# Side-chain swaps in an antibody Fv against a DUF305 protein

The target is a bacterial DUF305 domain-containing protein: MRSLILIALVAAGPAFAQMDHSGHGPSAGSGSSLAYEEANRAMHEAMSVPLTGDADVDFMRSMIPHHEGAVAMARVALEHGSDPEVRKLAEEVIQAQEAEIAFMKDWLTRHGH

The starting Fv, numbered sequentially along each chain: VH: QVQLVQSGAEVKKPGSSVKVSCKASGGTSSKFLISWVRQAPGQGLEWMGWILFYRGLTNYAQKFQGRVIITADESSNTAYMELNSLKSEDTAVYYCAKRNLSYDSKGKTLELKLSDIWGQGTMVTVSS VL: DIVLTQTPLSLPVSLGDQASISCRSSQSLLEVFLFQGYHWYLQKPGQSPKLLIYKISNRASGVPDRFSGSGSGTDFTLKISRVEAEDLGVYFCSQVTEYLRLTFGAGTKLELK

In silico complex, binder last:
């Protein structure tokens, strides 16, 4: 049981191998890594909202910060990345998901939230 | 380079309807937002609404709510704006437009900037 | 709906002059989206409008540095440091809300004396 847990943690940890050469603390790697870490942190903080018990309202309220996180990550990919397929996907994320957020906010307003 | 190409000029009678098309050519994605903006002769710009191709989500300016229908056909990358119950005051050039992303160099990274793409405009004349 | 008030409505100039155009919004805006905010457009005779300045002070791609935007709250200004012949036309301010709804000012015609 103990060795299986240790083996599983070691086998499941590519981040463990990635930290081998960066030393301690946050990675001193590319600016993109720091920007992705900030986007992820901000998204998780914003997603911590109380539930109302109304499934439609709770979906709309939760999906806004989730989409904002995706848009933030897409901006990082566009500013730091170079692959044409990844860039196309990131541009689509921004275009589509900002409009979806606008729709979700409008829906909440129309329904008294 | 993406271009927005609109249908040709139309002359309509009061009380009829017009449907203007806007085809996005030179691009490969249908996941973007198109706005419709009109301009009466000698007048300013007036936003009518937008559509997100991907889900057909729309938002209409209050002035046009109930008279305008904005639709999209993803398979042909074409948006449509239909304006019903036409009046002489609806005589205008009708534009479609999209926001676009552009980039400047910033060392080894890029700086994300905005640009836009406008159709050439479609003149709609409403006269007896 | 939001109302944008531009002043002046007509601005006669000589080539080489500085020009300044003001825009006032009836409501302040909390900017969330990349495409949201206060923008400036130029429409030259017989042409479609073209984005000049987005989000108060950012020049769109290809816009010369003689164009600058500034402002805060509900008051925004477009300045041209030295007017050139290609700058003549009608300037519109615009506001894009968190619902991605657009509003335009009435326009300012920049024309030769």
């Amino acid at each position: 049981m103990r060795s299986l847990i240790l083996i599983a943690l070691v086998a499941a940890g590519p981040a463990f191998a990635q930290m081998d050469h960066s030393g301690h603390g946050p990675s001193a790697g590319s600016g993109s890594s720091l920007a992705y870490e900030e986007a992820n942190r901000a998204m998780h903080e914003a997603m911590s909202v109380p539930l109302t018990g109304d499934a439609d309202v709770d979906f709309m309220r939760s999906m806004i910060p989730h989409h904002e996180g995706a848009v933030a990550m897409a901006r990082v990919a566009l500013e730091h990345g170079s692959d044409p397929e990844v860039r196309k996907l990131a541009e689509e994320v921004i275009q589509a998901q900002e409009a979806e957020i606008a729709f979700m906010k409008d829906w909440l307003t129309r329904h008294g939230h | 380079q993406v271009q927005l190409v609109q249908s040709g000029a139309e002359v309509k009678k009061p009380g009829s309807s017009v449907k203007v098309s806007c085809k996005a050519s030179g691009g490969t994605s249908s996941k973007f937002l198109i706005s419709w903006v009109r301009q009466a002769p000698g007048q300013g710009l007036e936003w009518m609404g937008w559509i997100l191709f991907y889900r057909g989500l729309t938002n209409y300016a209050q002035k046009f709510q109930g008279r305008v229908i904005i639709t999209a056909d993803e398979s042909s990358n074409t948006a449509y704006m239909e304006l019903n119950s036409l009046k002489s005051e609806d005589t205008a050039v009708y534009y479609c437009a999209k926001r676009n992303l552009s980039y400047d160099s910033k060392g080894k990274t890029l700086e994300l900037k905005l640009s836009d793409i406008w159709g050439q405009g479609t003149m709609v004349t409403v006269s007896s | 709906d939001i109302v944008l008030t531009q002043t002046p409505l007509s601005l006669p100039v000589s080539l080489g002059d500085q020009a300044s155009i003001s825009c006032r919004s009836s409501q302040s805006l909390l900017e969330v989206f990349l495409f949201q905010g206060y923008h400036w457009y130029l429409q030259k005779p017989g042409q479609s409008p073209k984005l000049l300045i987005y989000k108060i002070s950012n020049r769109a791609s290809g816009v010369p540095d003689r164009f600058s935007g500034s402002g805060s709250g509900t008051d925004f200004t477009l300045k041209i440091s030295r007017v050139e012949a290609e700058d003549l036309g009608v300037y519109f301010c615009s506001q894009v809300t968190e619902y991605l709804r657009l509003t335009f000012g009435a326009g300012t015609k920049l024309e030769l004396k």

All structures and binding effects here are computed predictions, and none has been tested in the lab.

## Heavy-chain loops and light CDR3

Step 1, heavy Y54N, is predicted to be tolerated. The CDR2 tyrosine only grazes target E100, so there is probably little to lose when asparagine makes no lasting contact. The starting design remains the parent.

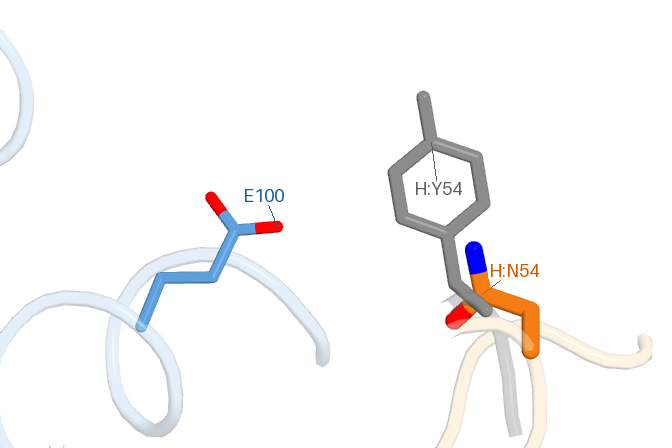
Heavy Y54N near target E100, with the old side chain gray, the new one orange and the target blue. Only one of the repeated predictions is pictured each time, with dashes for its possible hydrogen bonds; only those that persist from model to model count as bonds in the text.

Step 2 pairs light E98Y and Y99W, with a damaging predicted effect. In the parent's CDR3, light E98 forms a salt bridge with target K105, while light Y99 rests against target K105 and D106 and hydrogen-bonds to T109. The variant has no reliable pose, so either the lost charge or the changed ring could be responsible.

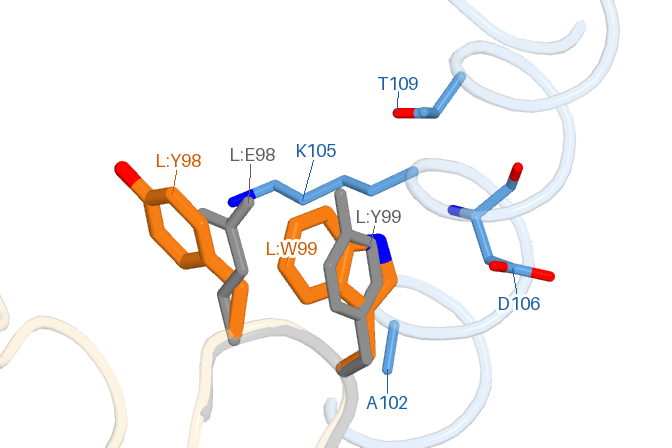
Light E98Y and Y99W beside target K105, D106 and T109.

In step 3, heavy Y103L is predicted to be neutral and is not kept. Leucine retains this CDR3 position's packing against target L78 and R87 but loses the hydrogen bond to E91, which suggests that the bond is dispensable.

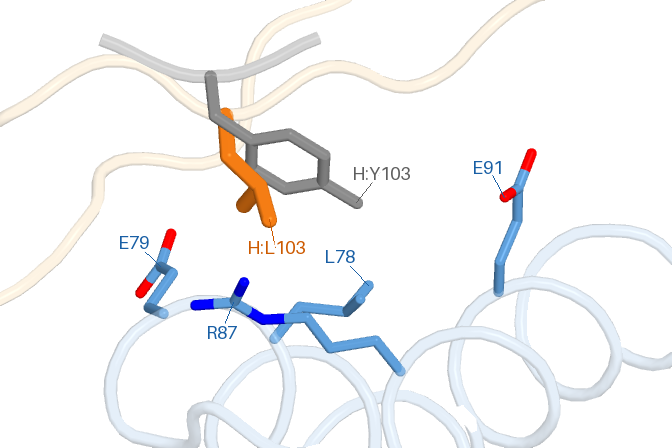
Heavy Y103L among target L78, R87 and E91.

The prediction for step 4, heavy K31L, is damaging. The CDR1 lysine lies against target E92, and leucine leaves no trustworthy pose. A positive, flexible side chain plausibly suits that acidic neighbor better than a branched hydrocarbon.

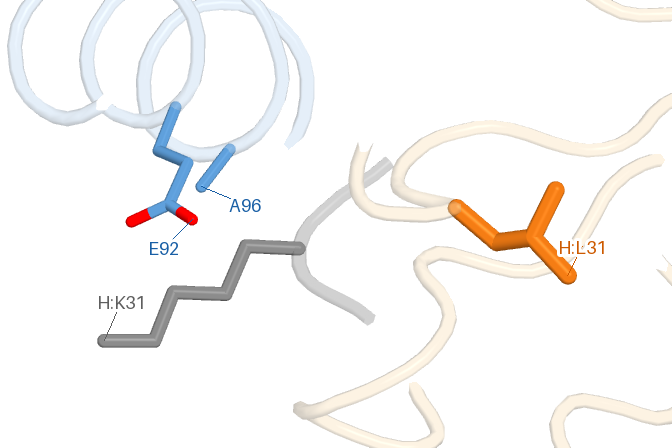
Heavy K31L, overlaid on the parent's pose, near target E92 and A96.

Step 5 combines heavy Y54R, L57D and R99K with light F33W, and is predicted to be severely damaging. In the parent, heavy Y54 skims target E100, heavy L57 packs against target F103, heavy R99 has a backbone hydrogen bond with target Q95, and light F33 covers target E98 and I101. Aspartate is a poor chemical match for a phenyl ring, but with an uncertain pose no single swap can be blamed.

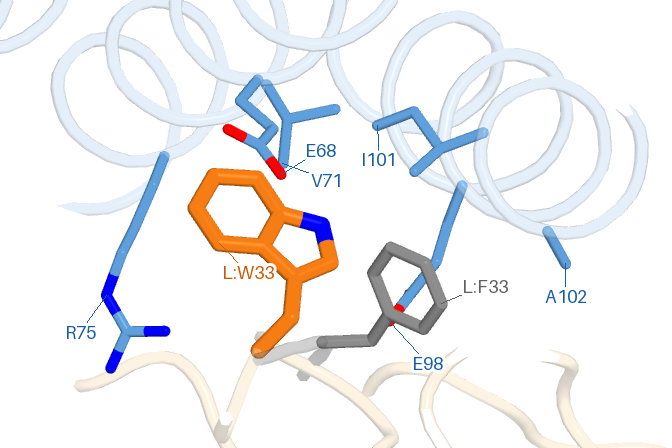
Light F33W near target E68, E98 and I101.

Heavy L33R, step 6, is expected to be tolerated, and the parent stays. Both side chains merely brush target Q95 and A99 from CDR1. The salt bridge from light E98 to target K105 also disappears without apparent cost, so it may not be essential.

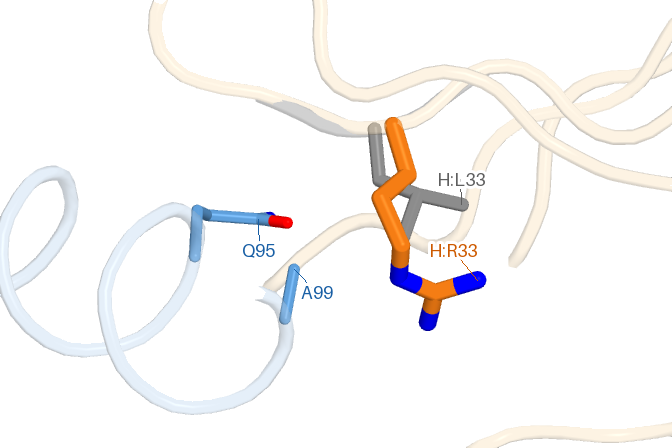
Heavy L33R facing target Q95 and A99.

## Light CDR1

Step 7 brings in light V32E and F33Y, which together are predicted to be advantageous and give a new parent. Like phenylalanine, tyrosine packs against target I101, but it also lies against and hydrogen-bonds to target E68 and K105. A hydroxyl can donate to one and accept from the other, making it a likely contributor, though the swaps are not separated. Where valine hardly reached target E68, glutamate sits close to that like charge and bonds to the backbone of target M1.

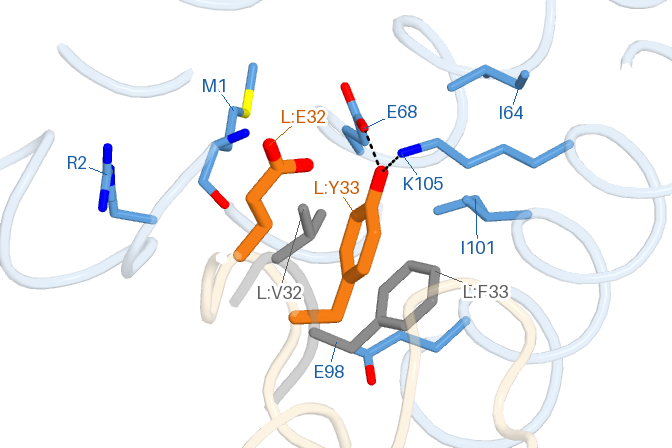
Light V32E and F33Y with target M1, E68, I101 and K105.

For step 8, light Y33R, the prediction is no real change, so tyrosine stays. Arginine keeps the packing on target I101 and trades the tyrosine's hydrogen bonds for salt bridges with target E68 and E98. Meanwhile, light L34 and F35 lose their backbone bonds to target E98, which may cancel any gain.

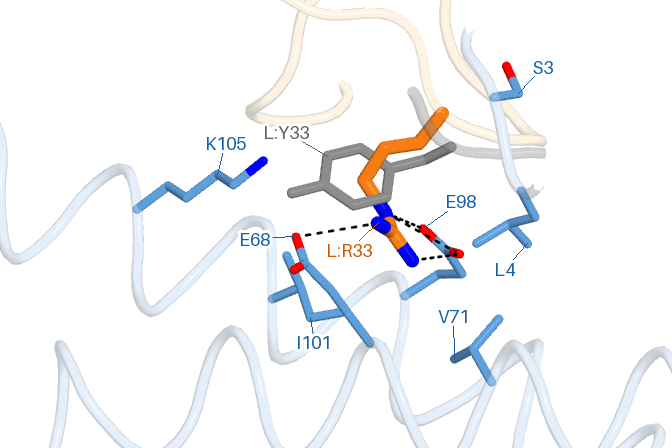
Light Y33R among target E68, E98, I101 and K105.

## Heavy CDR3 and CDR2

Step 9 makes the heavy swaps L33V, Y103F, S105R and E111I. The set is predicted to be advantageous and becomes the parent. Heavy F103 still packs against target L78, now reaches I94, and has backbone hydrogen bonds with R87 and E91 in place of the tyrosine's bond to E91.

Unlike the unengaged serine, heavy R105 bonds to the backbone of target L78, E79 and G81. Exposed carbonyls at a helix end suit arginine, perhaps outweighing repulsion from nearby target R87. Heavy position 33 still only skims target A99, and heavy 111 has no stable contact before or after. The pose also shifts, costing heavy R99 and L110 their backbone bonds, so the credit belongs to the set.

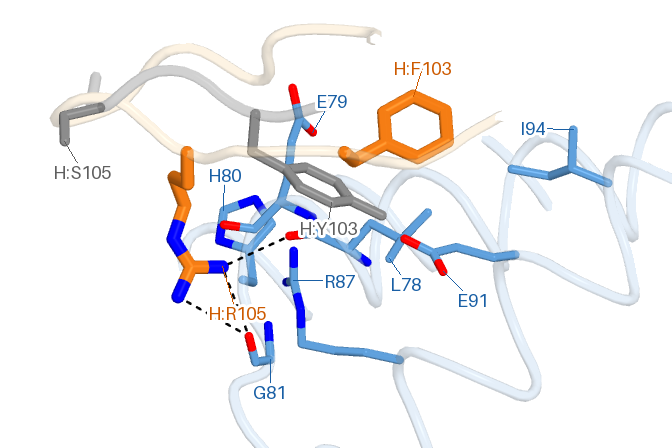
Heavy Y103F and S105R around target L78, E79, G81, R87 and I94.

An advantageous effect is predicted for step 10, heavy R55N, which is carried forward. A salt bridge from CDR2 to target E100 becomes a neutral hydrogen bond. The contacts alone do not explain the gain, although a shorter side chain may cost less to hold in place.

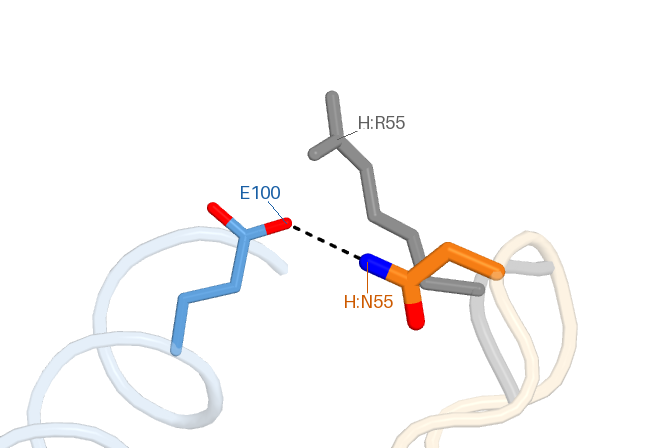
Heavy R55N beside target E100.

## Aromatic residues and their neighbors

Step 11 changes heavy L52P and F103T along with light Y33N and Y99R, and the predicted result is very damaging. The parent's heavy L52 lies across target A96, A99 and E100, heavy F103 covers target L78 and I94, light Y33 links target E68 and K105, and light Y99 bonds to target T109. No dependable pose emerges. Removing three rings and adding a proline probably disrupts both packing and loop shape, but the individual costs are unknown.

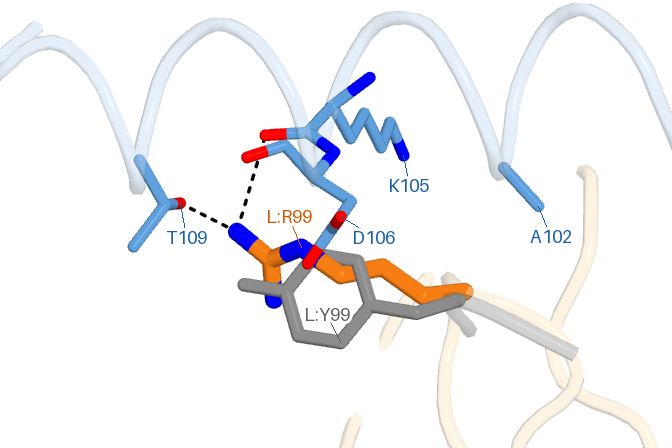
Light Y99R near target K105, D106 and T109.

Light F35Y in step 12 is predicted to be tolerated and is not adopted. This CDR1 ring stays against target E98 and gains contact with A102, but the residue's backbone bond to target E98 goes. The added hydroxyl finds no steady partner, which may be why it offers no benefit.

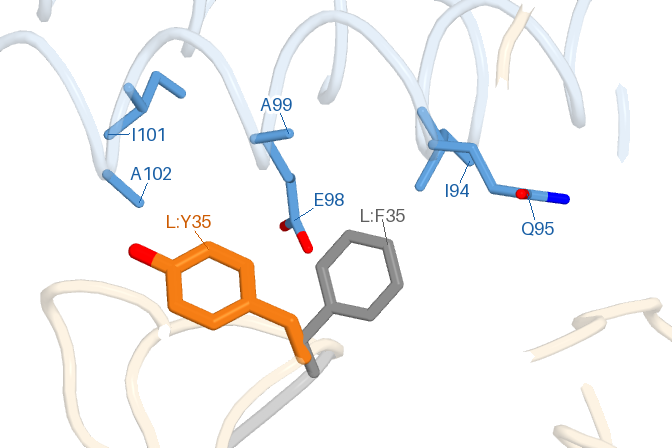
Light F35Y near target E98 and A102.

Step 13, heavy Y54R with T109G, is predicted to be damaging. In this parent heavy Y54 hydrogen-bonds to target E100, whereas arginine makes no lasting contact despite its opposite charge. Heavy 109 has no steady contact in either form, though glycine could loosen CDR3. Heavy S29 also lets go of target E92, and either swap could be the cause.

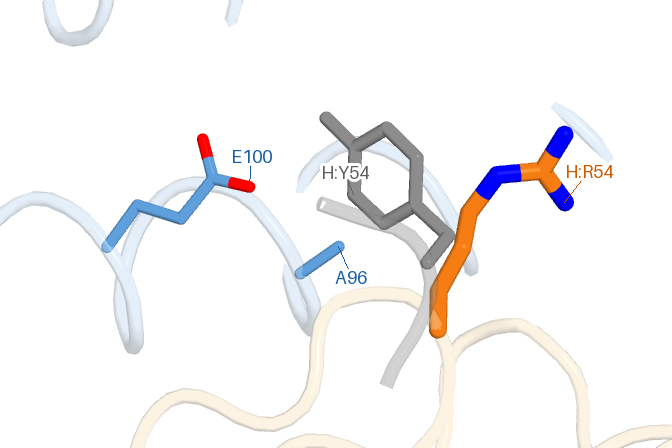
Heavy Y54R near target A96 and E100.

Together, heavy L57I and K113Y in step 14 are expected to be damaging. Isoleucine keeps the packing on target F103 and adds E100, while tyrosine reaches target R2 and L4 from a previously unengaged CDR3 position. Light Y33 loses its packing against target K105. That loss may matter, but the contacts give no clear explanation.

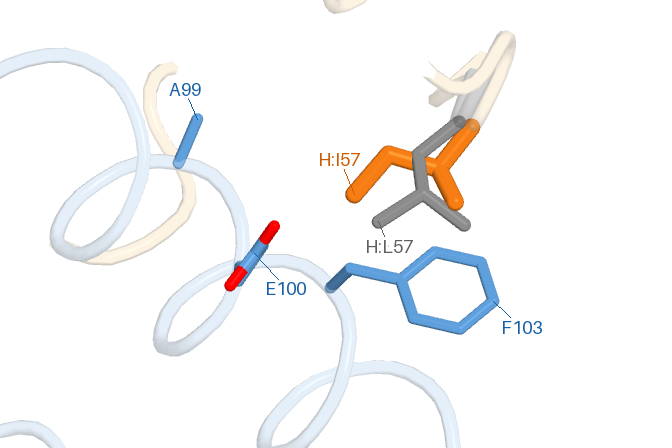
Heavy L57I near target E100 and F103, with the parent overlaid on the new pose.

## The whole interface

The best design comes from step 10 and carries heavy L33V, R55N, Y103F, S105R and E111I plus light V32E and F33Y. It has a confidently modeled interface and is predicted to bind far better than the starting Fv.

Its sequence is: VH: QVQLVQSGAEVKKPGSSVKVSCKASGGTSSKFVISWVRQAPGQGLEWMGWILFYNGLTNYAQKFQGRVIITADESSNTAYMELNSLKSEDTAVYYCAKRNLSFDRKGKTLILKLSDIWGQGTMVTVSS VL: DIVLTQTPLSLPVSLGDQASISCRSSQSLLEEYLFQGYHWYLQKPGQSPKLLIYKISNRASGVPDRFSGSGSGTDFTLKISRVEAEDLGVYFCSQVTEYLRLTFGAGTKLELK

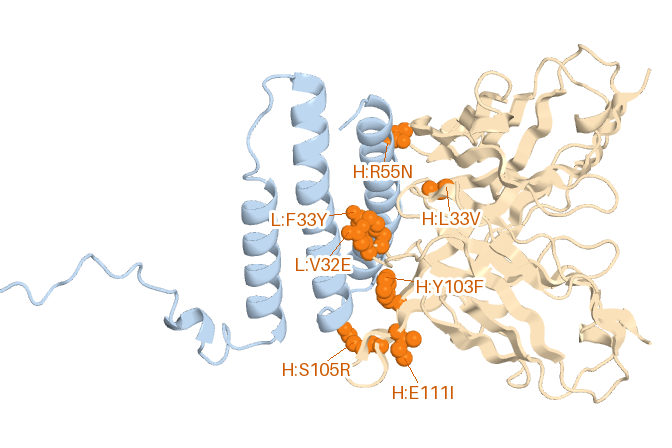
The final complex, with the target pale blue, the Fv pale orange and the changed side chains as orange spheres.

The predictions favor nonpolar side chains on the target's hydrophobic patches: heavy F103 and L110 at target L78, heavy L52 and light L100 around target A99, and heavy L57 at target F103. Around target E68, I101 and K105, they favor a long or aromatic side chain with a polar tip at light 33, either tyrosine or arginine. Its neighbor light E32 ends up in a salt bridge with target K105, and light Y99 holds target T109.

Along the acidic surface, the modeled preference is for heavy K31 beside target E92 and for neutral donors, heavy Y54 and N55, at target E100. Heavy R105 suits the backbone around target L78 to G81, though it arrives as part of a set.

The predictions argue against leucine at heavy 31 and against replacing several packing residues at once. They also caution against assuming that an extra salt bridge or more contacts will help.